Interviewer: What surface of the target does this binder cover?

Designer: Mostly beta strands and nearby loops on the Ras-associating domain of mouse afadin, a patch that mixes aromatic, aliphatic and charged side chains. The binder is an antibody Fv.

Interviewer: The target sequence is: FHGVMRFYFQDKAAGNFATKCIRVSSTATTQDVIETLAEKFRPDMRMLSSPKYSLYEVHVSGERRLDIDEKPLVVQLNWNKDDREGRFVLKNEND

The starting heavy and light chains are: VH: QITLKESGPTLVKPTQTLTLTCTFSGFGQLNIYQRISWIRQPPGKALEWLASIDHEDKKFYNPSLKSRLTVTKDTSKNQVVLTMTNMDPVDTATYYCARQDFGTFDYWGQGTLVTVSS VL: DIQMTQSPSSLSTSVGDRVTITCRASQDIGENLAWYQQKPGKAPKLLIYDAYTLRSGVASRFSGSGSGTDFTFTISSLQPEDVATYFCQQYVGYPPTFGQGTKLEIK

The two are predicted to dock like this:
């Protein structure tokens, strides 16, 4: 099955956030999602030169880096229903 | 419970320097998604962002006012200080400090009205 | 700077009516738009972020929609406590900027 997921990227130079929604398969891995996000954020988000990104889930209690083989849509579906303010953040690890 | 509070003078003469202090509580150290920001609102007018400071003391300023603004942070006291030089009557406004989280301002102080007058 | 323009500048309507306020950005901001409520003499209160996501604790009669340059804020059934000025804010451009506000009153 598929779901729509929202992702965030912070431009460290300007410090503002951008967000994009993408349609994600329940079988898509963290690597698959990162590749899709790199394409979608490239024109607006200054991701052209960075070779390494990681995906994090961010909650009030803290953040966790997803392993490359995890499935982000499944991770999101396992969040508590009260965790509406959880976010997925794409980070450039070379900064 | 998250709170922020502005303190400083309410009356300033033209050409003087304004110094405002924001004291905040109810959240720990800022994380990489958060900043403390200063925003002003002249009576009856739109909000104008002035400056922000992040968890690593990186400073961000409104380009139109950058030459007049300085923002600093004392993490041990949970305080952020704004300094604005060469005050003019047009700078009369309510000055707010606010927490910025993922770009939005989710908690605000009550604000302090600063009047610039002879 | 990204200019945010709201319409209308003021609005007077009755309790129970549907209220619609619009906000237009001078360039594409995606969904990076927030809505705030400000009552007289008080600080703004964040109601909606990411164009349509309701902040926790905000009443369900408030909603937002839109993407790109055109955004709408709606109160489905106006209540007396909703008398305030409402502002939009973009947070993708530098500096972050606010709309001029829409003053909402009850007839």
């Amino acid at each position: 099955f598929h779901g729509v997921m929202r992702f965030y990227f912070q431009d460290k130079a300007a410090g503002n956030f951008a967000t994009k929604c993408i349609r994600v398969s329940s079988t898509a891995t963290t690597q698959d999602v990162i590749e899709t996000l790199a394409e979608k954020f490239r024109p607006d988000m200054r991701m052209l030169s960075s070779p390494k990104y990681s995906l994090y889930e961010v909650h009030v209690s803290g953040e966790r880096r997803l392993d490359i083989d995890e499935k982000p849509l499944v991770v999101q579906l396992n969040w508590n229903k009260d965790d509406r303010e959880g976010r997925f953040v794409l980070k450039n690890e070379n900064d | 419970q998250i709170t922020l509070k502005e303190s400083g003078p309410t009356l300033v003469k033209p050409t003087q320097t304004l110094t405002l202090t924001c004291t905040f509580s109810g959240f720990g150290q800022l994380n990489i998604y958060q900043r403390i920001s200063w925003i002003r609102q002249p009576p009856g007018k739109a909000l104008e962002w002035l400056a922000s400071i992040d968890h690593e003391d990186k400073k961000f300023y409104n380009p139109s006012l950058k030459s007049r603004l300085t923002v600093t942070k004392d993490t041990s006291k949970n305080q952020v200080v704004l300094t604005m030089t060469n005050m003019d009557p047009v700078d009369t406004a309510t000055y707010y400090c606010a927490r910025q989280d993922f770009g939005t301002f989710d908690y605000w102080g009550q604000g302090t009205l600063v009047t610039v007058s002879s | 700077d990204i200019q945010m323009t709201q319409s209308p500048s003021s609005l007077s309507t009755s309790v129970g009516d549907r209220v619609t306020i619009t906000c237009r950005a001078s360039q594409d901001i995606g969904e990076n738009l927030a809505w705030y409520q400000q009552k007289p003499g008080k600080a703004p209160k964040l109601l909606i972020y990411d164009a349509y996501t309701l902040r926790s604790g905000v009443a369900s009669r408030f909603s937002g929609s839109g993407s790109g340059t055109d955004f709408t804020f709606t109160i489905s059934s106006l209540q007396p406590e909703d008398v305030a000025t409402y502002f939009c804010q973009q947070y993708v451009g530098y500096p972050p900027t606010f709309g001029q506000g829409t003053k909402l009153e009850i007839k």

Numbering is sequential along each chain. What kind of evidence do we have?

Designer: Every structure, and every gain, loss or tie in binding, is computed rather than measured.

Interviewer: What's the verdict on heavy-chain F60M+F102Y? F60 grazes target A13, A14 and G15, while F102 rests against target Y8, F17, R87 and V89.

Designer: Unfavourable, with far weaker predicted binding than the start. No reliable pose emerges. A hydroxyl may be unwelcome among those largely nonpolar neighbours, but either mutation could be responsible.

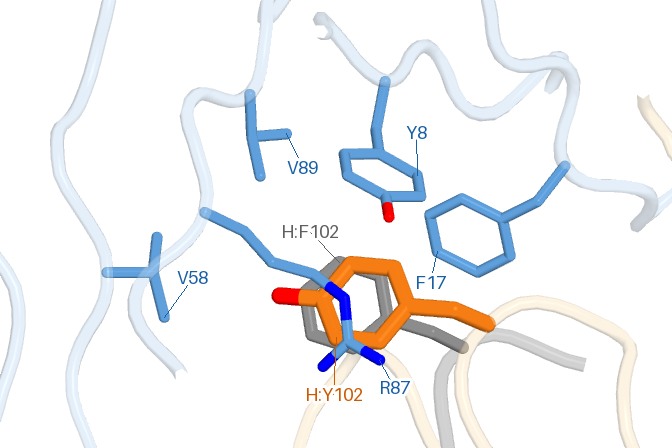
Heavy-chain F102Y near target Y8, F17, R87 and V89, with the old side chain gray, the new one orange and target residues blue. Throughout, dashed lines are the polar contacts of just the one model drawn; the text goes by what most predictions agree on, which may be fewer bonds.

Interviewer: What would you anticipate from heavy-chain F102Q + light-chain Y91N? That replaces the same phenylalanine and a tyrosine brushing target N16 and F17.

Designer: A steep predicted decline, with no dependable placement. Losing two aromatic rings probably costs packing, though this step can't apportion the loss.

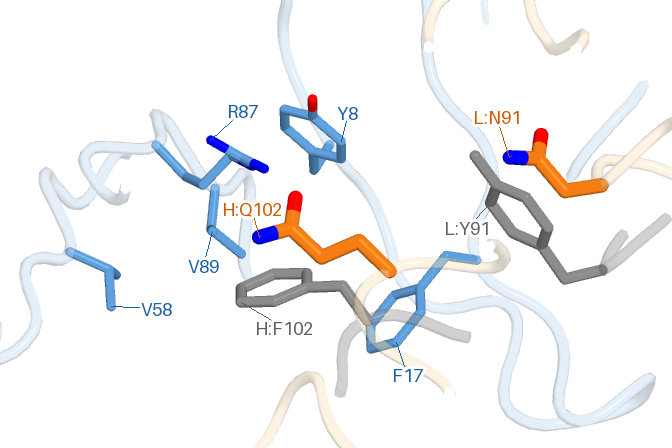
Heavy-chain F102Q + light-chain Y91N, with target Y8, F17, V58, R87 and V89.

Interviewer: Light-chain N32 lightly touches target F17, A18 and T19. Would N32W be a stronger or weaker candidate?

Designer: Much weaker, the prediction suggests. The pose is uncertain, but tryptophan may be too bulky beside that strand.

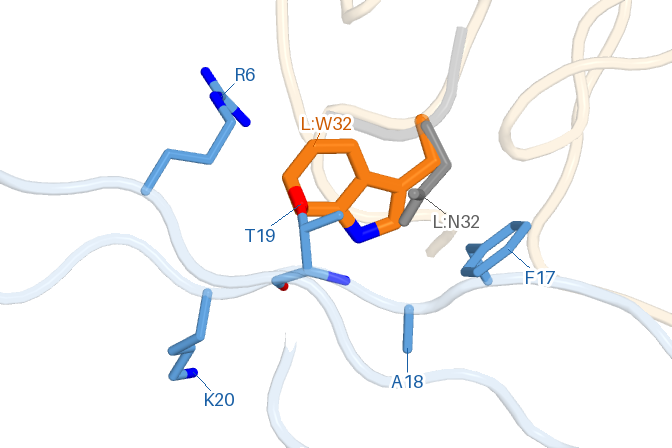
Light-chain N32W, with target R6, F17, A18, T19 and K20.

Interviewer: What's the verdict on heavy-chain K58W + light-chain D50F? K58 hydrogen-bonds to target K12's backbone, while D50 lies against target R6 and Y8, hydrogen-bonding to the latter.

Designer: Very unfavourable for predicted binding, and the complex has no trustworthy arrangement. Two large rings may fit poorly where charged residues make polar contacts. The start remains the best design so far.

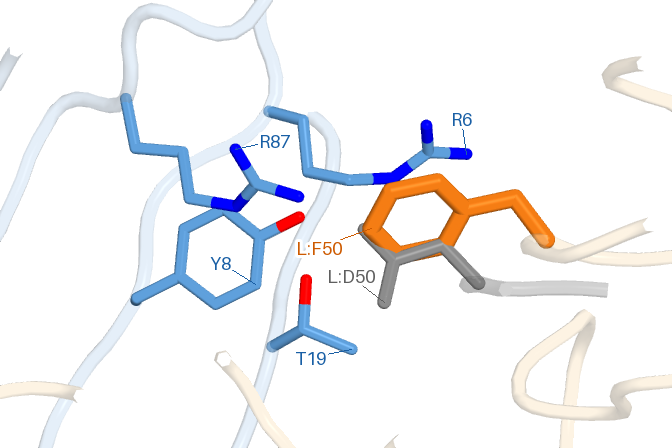
Light-chain D50F, with target R6, Y8, T19 and R87.

Interviewer: What would you expect from light-chain N32Q, given the asparagine's faint contact with target F17 through T19?

Designer: A predicted improvement, making this the best design so far. Glutamine hydrogen-bonds to F17's backbone and leans on T19, while light-chain Y49 gains a hydrogen bond to target E85. One extra methylene probably brings the amide within reach of the strand.

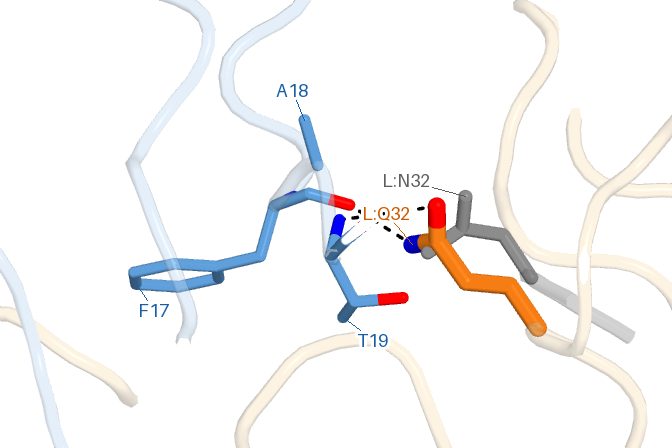
Light-chain N32Q, with target F17, A18 and T19.

Interviewer: Is light-chain Q32P+V92S stronger or weaker than that? Q32 has those F17 and T19 contacts, and V92 skims target N16.

Designer: Weaker, as modelled. Both replacements make only glancing contact, and the bond from light-chain Y49 to target E85 disappears. Proline can't supply glutamine's hydrogen bond, a plausible cause, although serine may contribute.

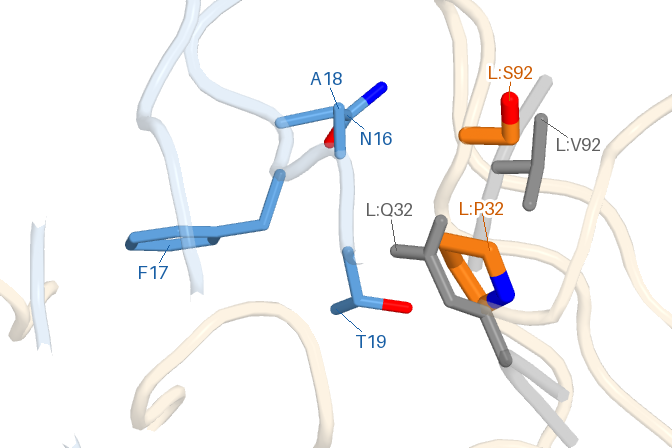
Light-chain Q32P+V92S, with target N16, F17, A18 and T19.

Interviewer: What's the verdict on light-chain D50Q? The aspartate now has a salt bridge, a backbone hydrogen bond and packing with target R6, plus a hydrogen bond to target Y8.

Designer: Unfavourable, with much weaker computed binding. Glutamine still touches R6 and bonds to Y8, but the salt bridge and backbone bond go, as do light-chain hydrogen bonds to target E85. The negative charge seems to matter beside that arginine.

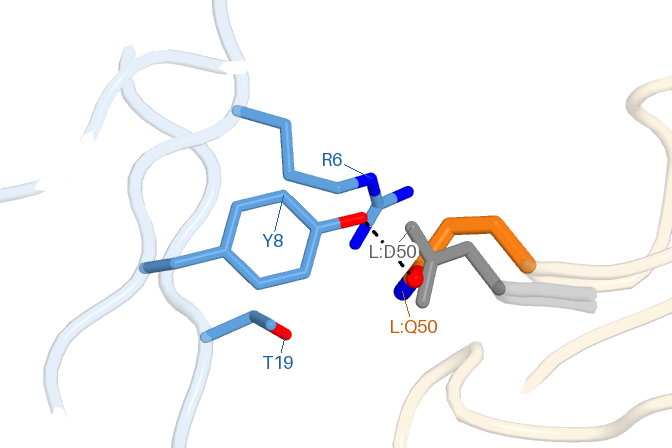
Light-chain D50Q, with target R6, Y8 and T19.

Interviewer: What do you anticipate from light-chain Q32I, replacing the glutamine that bonds to target F17 and rests on T19?

Designer: A large predicted decline. Isoleucine keeps the T19 packing but loses the hydrogen bond, suggesting that nonpolar contact alone is insufficient. The contacts don't explain why it fares worse than the proline pair. Q32 stays.

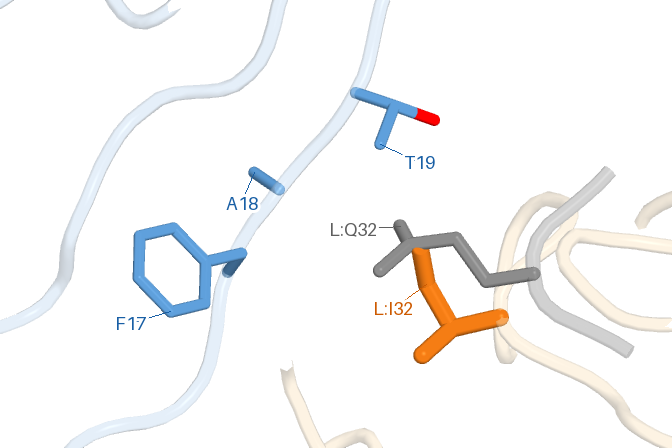
Light-chain Q32I, with target F17, A18 and T19.

Interviewer: Light-chain G93 hydrogen-bonds through its backbone to target N16. Is G93R a stronger or weaker candidate?

Designer: Slightly stronger in the prediction, so it's carried forward. Arginine gives up that bond and only grazes target A14, leaving the small gain unexplained.

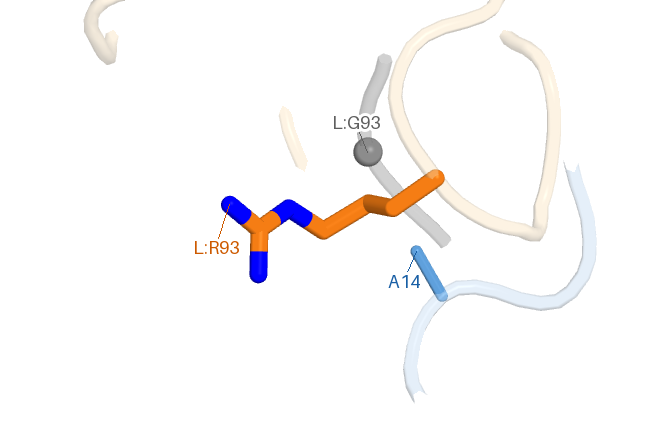
Light-chain G93R, with target A14.

Interviewer: What's the verdict on light-chain R55H, where the arginine just reaches target E85?

Designer: Neutral. Predicted binding is about the same, so R55 stays. Histidine's contact is equally faint, which suggests a peripheral position.

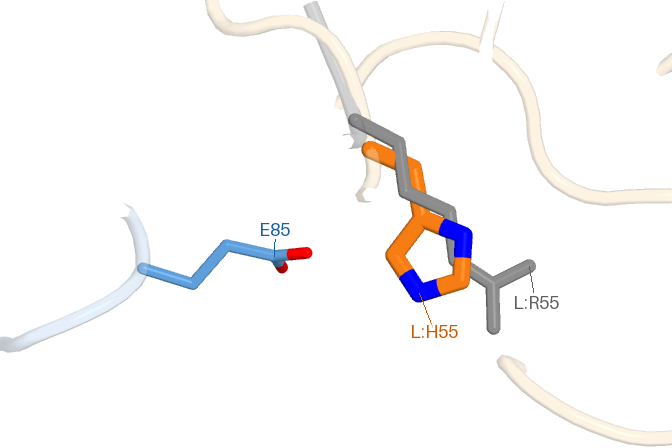
Light-chain R55H, with target E85.

Interviewer: What would you expect from heavy-chain R35S + light-chain D50M? R35 hydrogen-bonds to target G15's backbone, and D50 engages target R6 and Y8.

Designer: A decline in modelled binding. Serine has no lasting target contact, while methionine lies against R6, Y8 and T19 without aspartate's polar bonds. That packing may soften the loss compared with D50Q, but the two mutations' effects can't be separated.

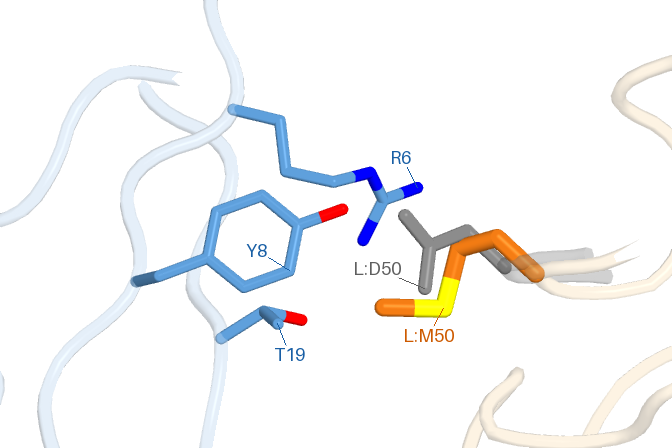
Light-chain D50M, with target R6, Y8 and T19.

Interviewer: Would heavy-chain F102Q alone be stronger or weaker? The ring currently nestles among target Y8, F17, V58, R87 and V89.

Designer: Far weaker, by prediction, with no credible bound pose. This step isolates the position, and a polar amide probably can't replace a broad hydrophobic ring there.

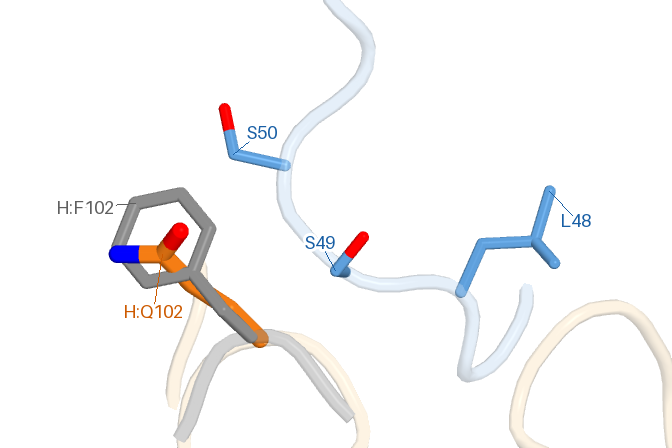
Heavy-chain F102Q, with the old binder laid onto the new pose and target L48, S49 and S50 drawn.

Interviewer: And the verdict on heavy-chain F102K, replacing the same ring in that cluster?

Designer: Strongly unfavourable for predicted binding, again without a reliable pose. Lysine would remove the aromatic packing and bring positive charge near target R87, both likely costs.

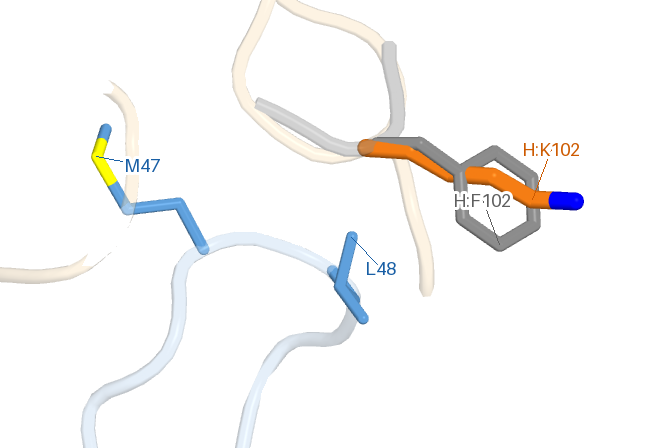
Heavy-chain F102K, with the old binder laid onto the new pose and target M47 and L48 drawn.

Interviewer: Light-chain Y94 lies against target G15 and N16. What do you anticipate from Y94T?

Designer: Essentially no change in expected binding. Threonine trades that packing for a hydrogen bond to target A14's backbone, perhaps an even exchange. It isn't carried forward.

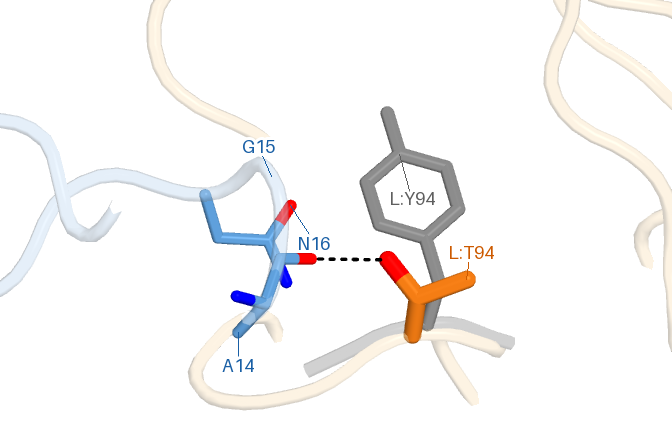
Light-chain Y94T, with target A14, G15 and N16.

Interviewer: Light-chain P96 has no consistent contact with the target. Would P96F be stronger or weaker?

Designer: Stronger, as predicted here, and it joins the best design so far. Phenylalanine reaches target N16 and light-chain R93 settles against target A14, although light-chain Q32 loses its packing with target T19. The ring probably fills space that proline leaves empty.

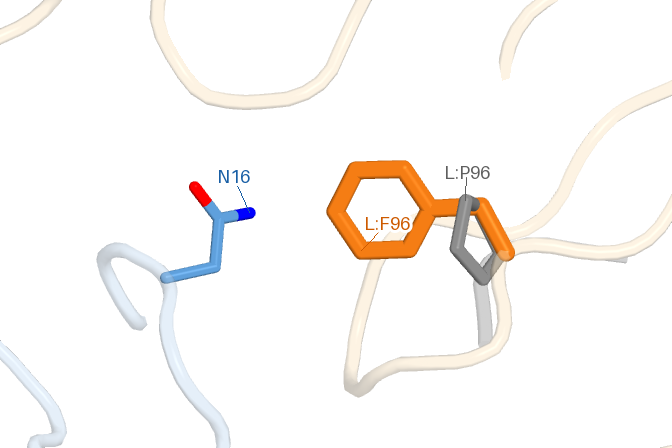
Light-chain P96F, with target N16.

Interviewer: What's the verdict on light-chain V92K+Y94L? At this point V92 brushes target A14 and N16, and Y94 brushes A14 and G15.

Designer: Favourable: predicted binding improves, and both are kept. Lysine's contact stays marginal, while leucine rests on G15 and forms a backbone-to-backbone hydrogen bond with A14. The binder's loop may fit more closely, but neither mutation can take sole credit.

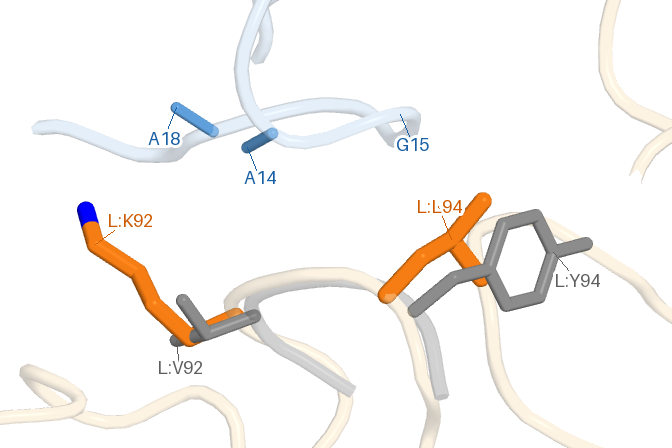
Light-chain V92K+Y94L, with target A14, G15 and A18.

Interviewer: Heavy-chain I32 leans on target K91. What would you expect from I32E?

Designer: Essentially no predicted change, so I32 remains. Glutamate forms a salt bridge with K91 but also approaches target E63. Attraction and repulsion may cancel.

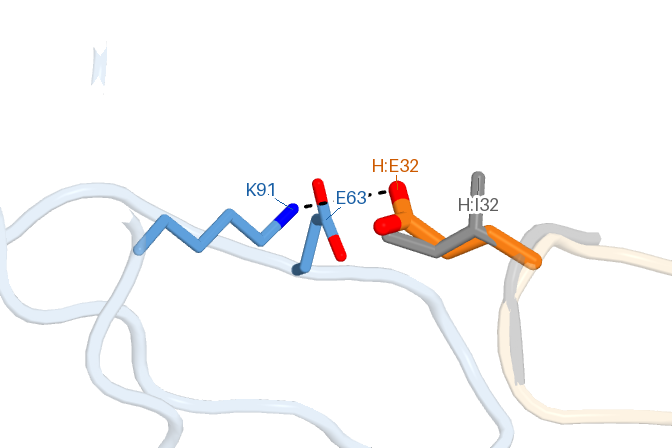
Heavy-chain I32E, with target E63 and K91.

Interviewer: Heavy-chain D101 has a salt bridge with target R87. Is D101N stronger or weaker?

Designer: Neither; it's modelled as equivalent, and D101 stays. Asparagine hardly meets R87, but backbone hydrogen bonds appear between heavy-chain G103 and target N16, and between light-chain Y49 and target R84. They may compensate.

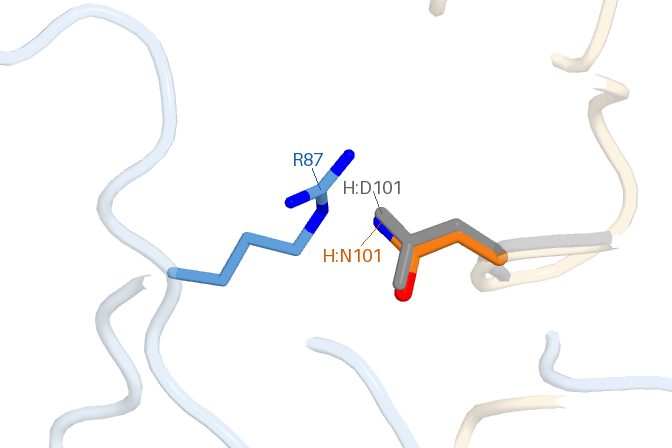
Heavy-chain D101N, with target R87.

Interviewer: What's the verdict on heavy-chain R35L+F102L? R35 bonds to target G15's backbone, and F102 contacts target Y8, F17, R87 and V89.

Designer: Unfavourable, with far weaker predicted binding. L35 makes no stable target contact. L102 keeps Y8, F17 and R87 and adds a backbone bond to target N16, but loses V89. Hydrogen bonds to target K91 and E85 also go. Leucine may underfill the site, though losing R35 could matter too.

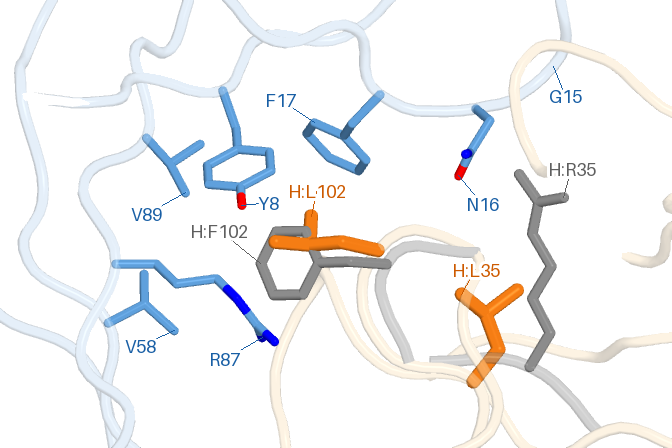
Heavy-chain R35L+F102L, with target Y8, G15, N16, F17, R87 and V89.

Interviewer: Which design is best overall?

Designer: The one carrying light-chain N32Q+V92K+G93R+Y94L+P96F, with the heavy chain unchanged. Its predicted binding is far better than the start's, and its interface is modelled with confidence.

Its sequences are: VH: QITLKESGPTLVKPTQTLTLTCTFSGFGQLNIYQRISWIRQPPGKALEWLASIDHEDKKFYNPSLKSRLTVTKDTSKNQVVLTMTNMDPVDTATYYCARQDFGTFDYWGQGTLVTVSS VL: DIQMTQSPSSLSTSVGDRVTITCRASQDIGEQLAWYQQKPGKAPKLLIYDAYTLRSGVASRFSGSGSGTDFTFTISSLQPEDVATYFCQQYKRLPFTFGQGTKLEIK

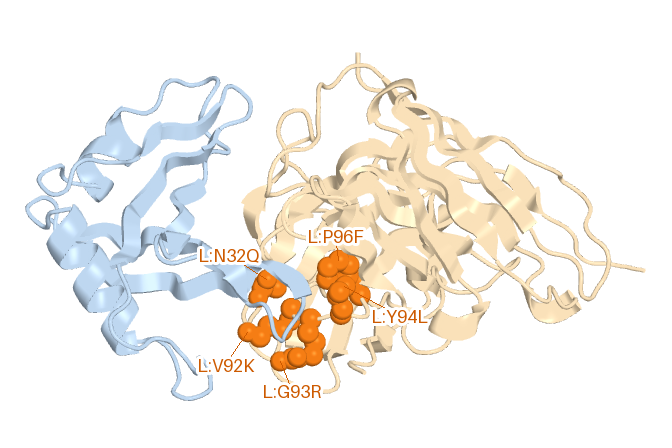
The whole final complex, with the target pale blue, the binder pale orange and side chains that differ from the start as orange spheres.

Interviewer: So what does this target want from a binder?

Designer: The predictions favour three main anchors: phenylalanine at heavy-chain 102 against target Y8, F17, R87 and V89; negatively charged aspartate at light-chain 50 beside target R6 and Y8; and glutamine at light-chain 32, whose amide reaches target F17's backbone.

Around target A14 through N16, they favour phenylalanine at light-chain 96, the light-chain K92 and L94 pair and, slightly, light-chain R93. Heavy-chain Y33 also packs against target F17, V58 and V89 and bonds to E63 and K91, though no step tests it. Heavy-chain R35 holds target G15's backbone, but is only varied alongside other mutations.

They argue against polar or charged replacements at heavy-chain 102, removing the charge at light-chain 50, and bulky or nonpolar residues at light-chain 32. Heavy-chain 32 and 101 and light-chain 55 look more tolerant. Each salt bridge needs judging in its surroundings, since adding one to target K91 or removing one from target R87 leaves predicted binding about the same.